The target was a RelE/ParE family toxin from a type II toxin-antitoxin system in Verrucomicrobiota, possibly just one domain of the protein. The site was a largely hydrophobic stretch of strands, bordered by charged helices and loops. The binder was a 113-residue nanobody, numbered here sequentially, like the target.

Target: MIRVLLSERIKKTAGKLPPDVREKASQAIADVGPAFGDPHQHRGLGLRKLARRSYEVRVHLQWRVVFIYDGKTLIAYDVMNHDEVLLWLRGQRK

Starting nanobody: DVQLVESGGGLVQPGGSLRLSCAASESPFSRDIMAWYRQGPGEQRELVAVIFYDGDIVYADSVKGRFTISRDNAKNMVYLLMSNLRPEDTAVYYCNRLDDEPWGQGTQVTVSS

All structures and binding effects came from computational prediction, and none was measured.

In the starting model, binder CDR2 lay across target L5, S7, R9, I68 and Y77. CDR1 reached target R93, CDR3 sat against target D70, and the framework hydrogen-bonded to target D70 and K72. Each design was compared with the parent sequence, meaning the best one so far.

## Design 1: R31L+Y53F

Scoring R31L+Y53F suggested poorer binding in the model. In the parent, R31 in CDR1 had grazed target R93, and Y53 in CDR2 had rested on target Q92. The variant could not be placed reliably, so contacts offered no explanation. The parent sequence stayed.

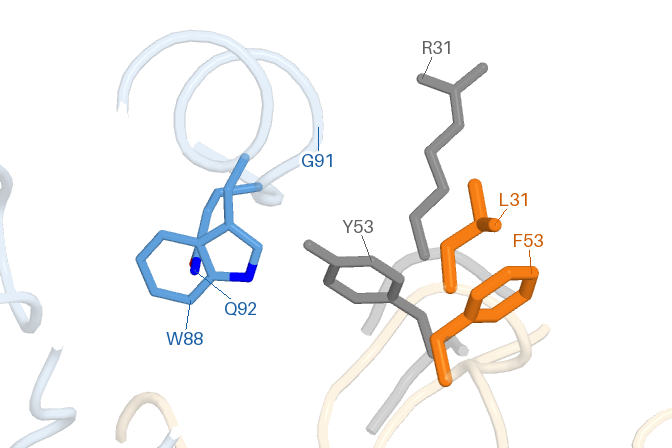
R31L+Y53F near target W88, G91 and Q92, with old side chains gray, new ones orange and target residues blue. Throughout, dashed lines are the polar contacts of just the one model drawn; some don't hold up in repeat predictions, and the text doesn't count them.

## Design 2: Y53F+Y59V

With Y53F+Y59V engineered in, the nanobody was predicted to be an essentially unchanged partner. F53 still lay against target Q92 and added G91, while V59 in CDR2 gave up a marginal contact with target L5. The Y53 hydroxyl looked dispensable, casting suspicion on R31L in the previous design. Neither swap was kept.

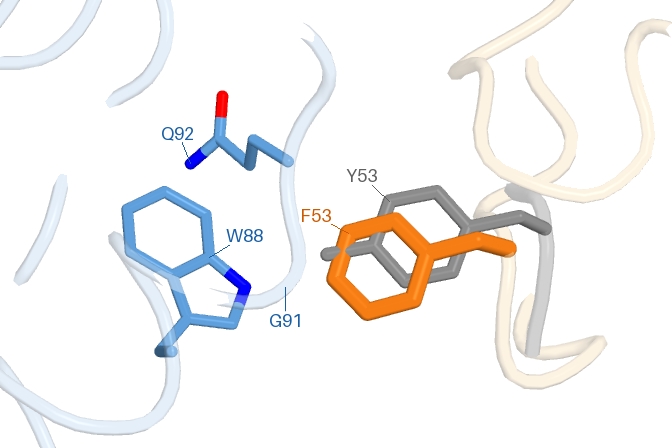
Y53F beside target W88, G91 and Q92.

## Design 3: S27E+I33Y+Y53G+D54Y

Introducing S27E+I33Y+Y53G+D54Y left predicted binding about steady. In CDR1, position 27 stayed off the target and Y33 reached target I68. In CDR2, G53 lost target Q92, and Y54 lost the bonds to target R9 and Y77. Binder D56 took over both bonds, which may have cushioned the loss. The parent sequence stood.

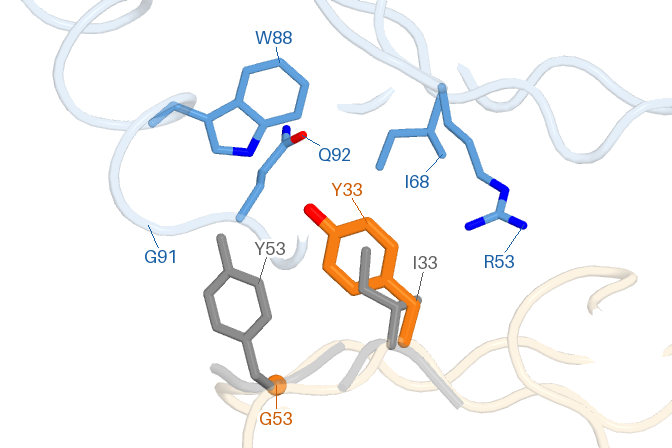
I33Y+Y53G among target R53, I68, W88, G91 and Q92.

## Design 4: D56Y

Modelling D56Y pointed to poorer binding. The aspartate had nestled against target R9 and Y77, whereas the tyrosine variant had no dependable placement. A small acid plausibly suited that arginine better than a bulky ring did. The swap was dropped.

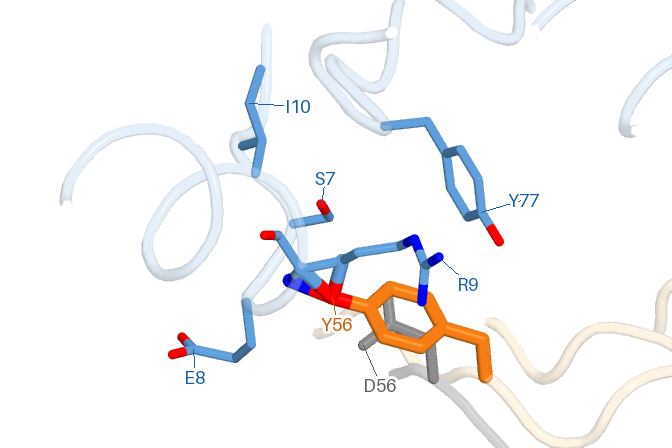
D56Y near target E8, R9 and Y77.

## Design 5: I57T+D99G

I57T+D99G made the nanobody a tighter predicted partner. I57 in CDR2 had only brushed target S7 and E8, but T57 formed a backbone-to-backbone hydrogen bond with E8. In CDR3, G99 traded a backbone hydrogen bond to target R52 for one to R53, and removed an acid from beside target D70.

Binder V50 and L98 also settled onto target I75, although D54 lost its bond to target Y77. Neither swap could be credited alone, and both entered the parent sequence.

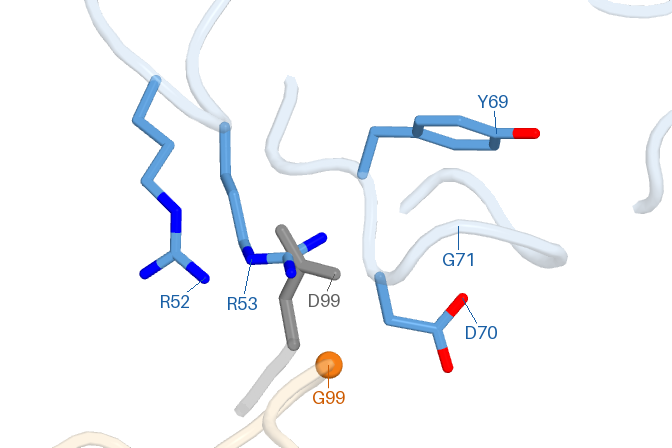
D99G beside target R52, R53 and D70.

## Design 6: D54N

When D54N was introduced, the prediction was much tighter binding. D54 had formed a salt bridge with target R9, while N54 hydrogen-bonded to target Y77. Binder D56 now bridged to R9 and also bonded to Y77, and binder D32 paired with target R93.

Two neighbouring aspartates may have been competing for one arginine, so neutralising one could have let the other seat properly. D54N was carried forward.

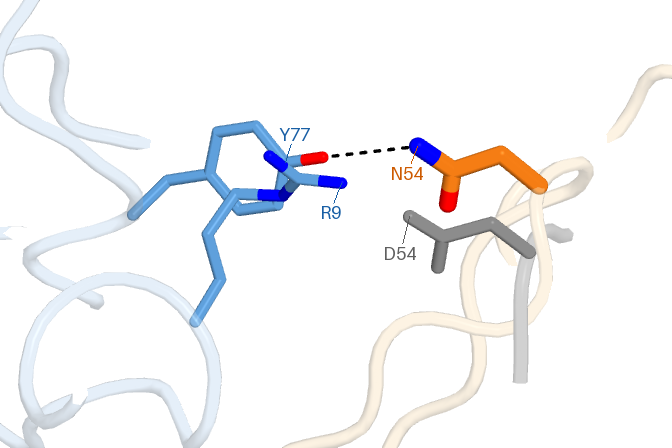
D54N with target R9 and Y77.

## Design 7: F52A

Scoring F52A suggested far poorer modelled binding. The CDR2 phenylalanine had covered target I68 and Y77, but alanine hardly reached Y77. New contacts from binder R31 and I33 did not compensate, so the ring's hydrophobic burial appeared central to this interface. F52 stayed.

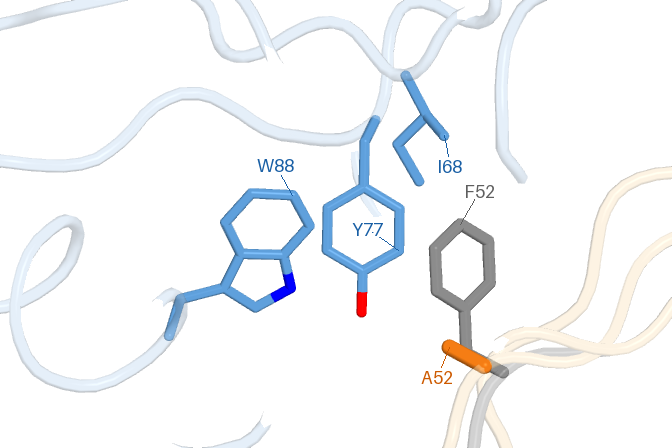
F52A facing target I68, Y77 and W88.

## Design 8: I33V+D56A+V58S+L98A

With I33V+D56A+V58S+L98A built in, the nanobody was expected to be a much looser partner. I33 had scarcely met target Q92, but D56 had held target R9 and Y77, V58 had covered target L5, S7 and I75, and L98 had lain on target I68 and D70. No trustworthy complex emerged. Shrinking all four probably removed too much at once, and the parent sequence remained.

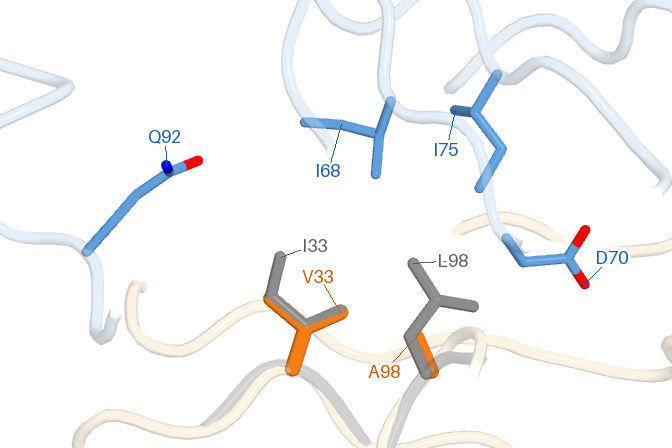
L98A+I33V, laid onto the parent's pose, near target I68, D70, I75 and Q92.

## Design 9: R31I+I33L+T57S+G99A

Introducing R31I+I33L+T57S+G99A loosened predicted binding. L33 gained target I68, and S57 preserved the backbone bond to target E8. However, I31 lost arginine's hydrogen bond to the target G91 backbone, and A99 leaned on target D70 instead of bonding to R53. The salt bridge from binder D32 to target R93 also disappeared. These lost polar links may have outweighed the new packing, and nothing was kept.

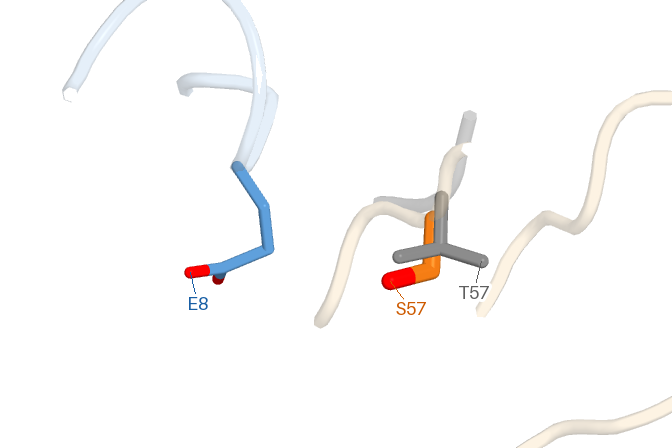
T57S next to target E8.

## Design 10: Y53S+V58A+L98F+D100G

Modelling Y53S+V58A+L98F+D100G suggested better binding. F98 spread over target I68, Y69, D70 and I75, more widely than leucine had. A58 kept target S7 and I75 but released L5, S53 left target G91, and G100 gave up salt bridges with target R52 and R53.

Binder I33 and L47 gained target I68 and I75, respectively. Fuller coverage of this hydrophobic patch may have outweighed the lost charge pairs, though no swap was isolated. All four joined the parent sequence.

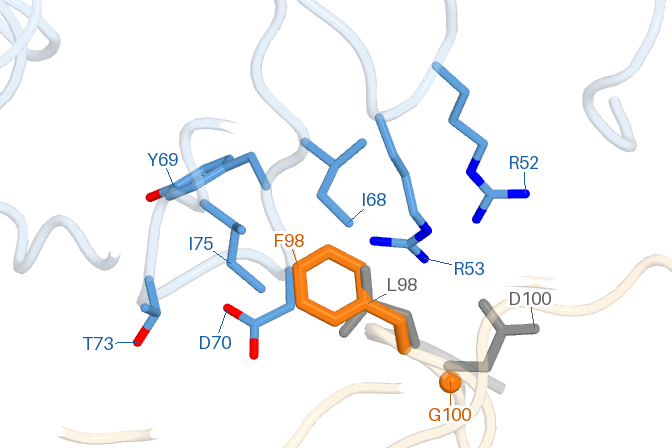
L98F+D100G with target R52, R53, I68, Y69, D70 and I75.

## Design 11: P28I+R31Y+D32I+I33T

P28I+R31Y+D32I+I33T made the nanobody a looser predicted partner. None of these CDR1 positions kept a stable contact. P28 and R31 had been marginal, so the likelier costs were D32's salt bridge with target R93 and I33's packing against target I68. The parent sequence was retained.

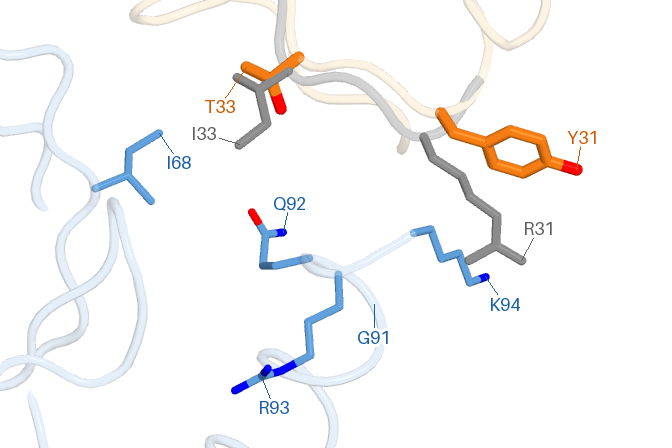
R31Y+I33T near target I68, G91, Q92 and R93.

## Design 12: P28D+R31P+F52P+D56E

Once P28D+R31P+F52P+D56E went in, predicted binding was far looser. D28 and P31 both engaged target R93, but P52 kept only target Y77 and lost I68. The longer E56 paired with target K12, abandoning the salt bridge to R9 and the bond to Y77. Extra contacts at the rim apparently could not offset damage at the centre, so the swaps were discarded.

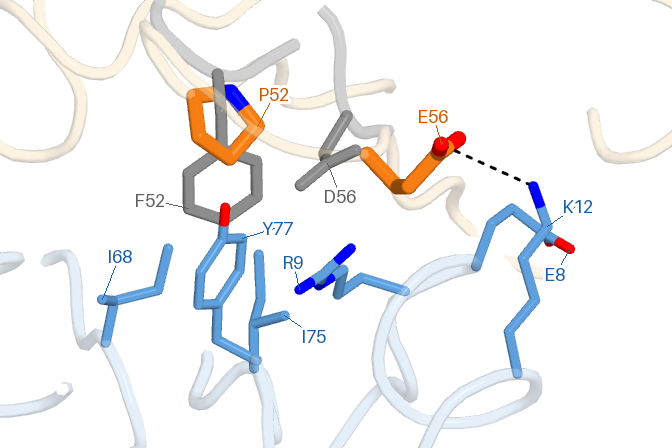
D56E+F52P among target R9, K12, I68 and Y77.

## Design 13: I33Y+F98R

Scoring I33Y+F98R suggested much poorer predicted binding. Y33 met target I68 just as isoleucine had. R98, however, left the patch phenylalanine had covered and sat against target R53, positive charge beside positive charge. Binder G99 and D32 lost their links to target R53 and R93, respectively. F98R was the likelier cause, though it was not tested alone. The parent sequence held.

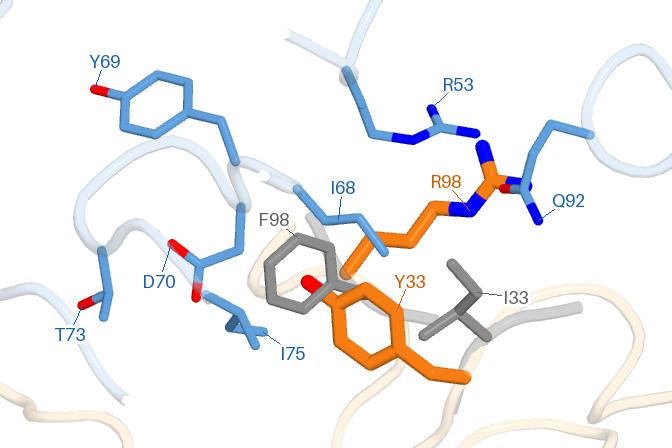
F98R+I33Y around target R53, I68, D70 and I75.

## Design 14: N54H+G99Y

With N54H+G99Y engineered in, the model gave a looser partner. H54 lost asparagine's hydrogen bond to target Y77, and Y99 rested on target R53 in place of glycine's backbone bond. Either loss could have been responsible, and neither swap was kept.

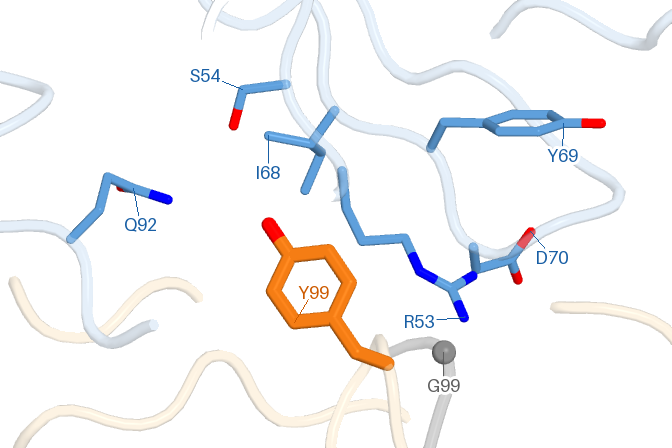
G99Y near target R53, I68 and D70.

## Design 15: D56Y

Introducing D56Y into this later parent sequence loosened predicted binding. Tyrosine lay against target E8, R9 and K12 and hydrogen-bonded to K12, but forfeited the R9 salt bridge and the Y77 bond. As with glutamate, reaching K12 seemed a poor substitute. D56 stayed.

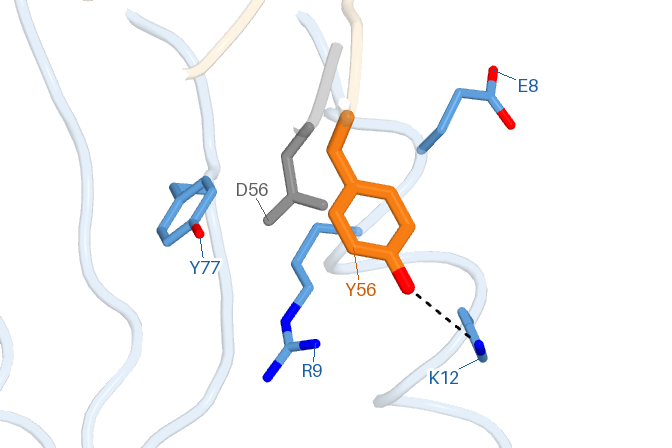
D56Y with target E8, R9, K12 and Y77.

## Design 16: P28N+F98L

Modelling P28N+F98L suggested roughly unchanged binding. Position 28 still only skimmed target R93, and L98 retained target I68, D70 and I75 while losing Y69. Leucine therefore seemed adequate, a caution against crediting design 10 to the aromatic ring alone. The parent sequence was left as it was.

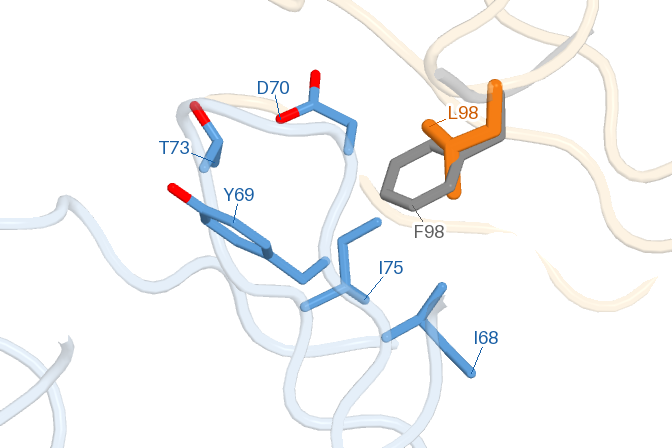
F98L over target I68, Y69, D70 and I75.

## Design 17: R31G+F52A+F98N+G99P

R31G+F52A+F98N+G99P made the nanobody a far looser predicted partner, with no reliable binding arrangement. R31 had been peripheral, but F52 and F98 had both covered target I68, and G99 had bonded to target R53. Losing both rings was a plausible cause, and proline also lacks a backbone NH and restricts the loop. None was carried forward.

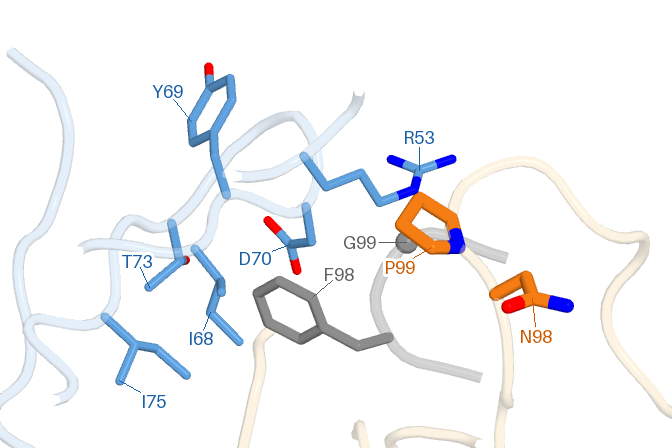
F98N+G99P, laid onto the parent's pose, near target R53, I68, D70 and I75.

## Design 18: D56E+A58Y

When D56E+A58Y was introduced, predicted binding became far looser. E56 held no lasting contact, losing target R9 and Y77, and Y58 exchanged target S7 and I75 for L5. Binder D32, I33 and L47 lost contacts too, suggesting that the larger side chains had shifted the whole nanobody. The parent sequence was kept.

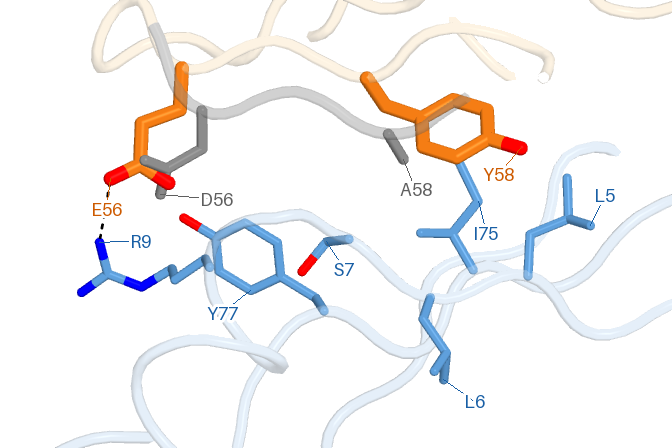
A58Y+D56E among target L5, S7, R9, I75 and Y77.

## What the predictions favored

The best sequence was design 10, carrying Y53S+D54N+I57T+V58A+L98F+D99G+D100G. Its interface was modelled with confidence, and its predicted binding was far better than the starting nanobody's.

Final nanobody: DVQLVESGGGLVQPGGSLRLSCAASESPFSRDIMAWYRQGPGEQRELVAVIFSNGDTAYADSVKGRFTISRDNAKNMVYLLMSNLRPEDTAVYYCNRFGGEPWGQGTQVTVSS

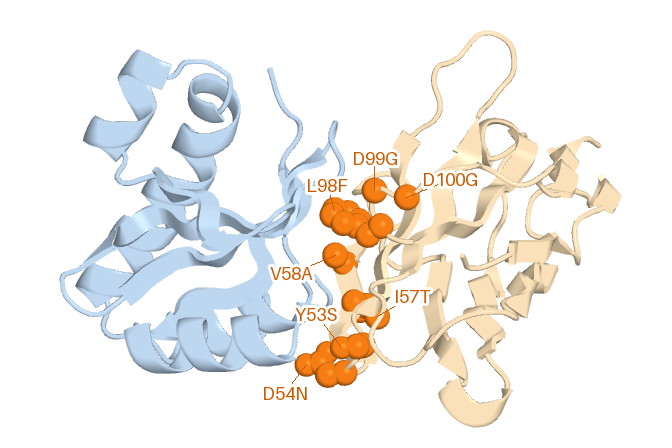
The final complex, with the target pale blue, the binder pale orange and the changed side chains as orange spheres.

The predictions favored hydrophobic cover for target I68, I75 and Y77. That meant phenylalanine at binder position 52 and phenylalanine or leucine at 98, supported by I33, L47, V50 and a small residue at 58. Beside this patch, they favored a short acid at binder 56 for target R9 and Y77, with neutral asparagine at 54.

Around the edges, the best model had backbone bonds from binder T57 to target E8 and from binder G99 to target R53, plus a salt bridge from binder D32 to target R93. Framework Y37, Q44 and R45 held target D70 and K72. Binder position 53 appeared tolerant.

The clearest things to avoid were shrinking binder F52, putting tyrosine at 56 and keeping aspartates at both 54 and 56. Evidence from combined swaps also argued against glutamate or alanine at 56, bulk at 58, a small, polar or positive residue at 98, and replacing G99.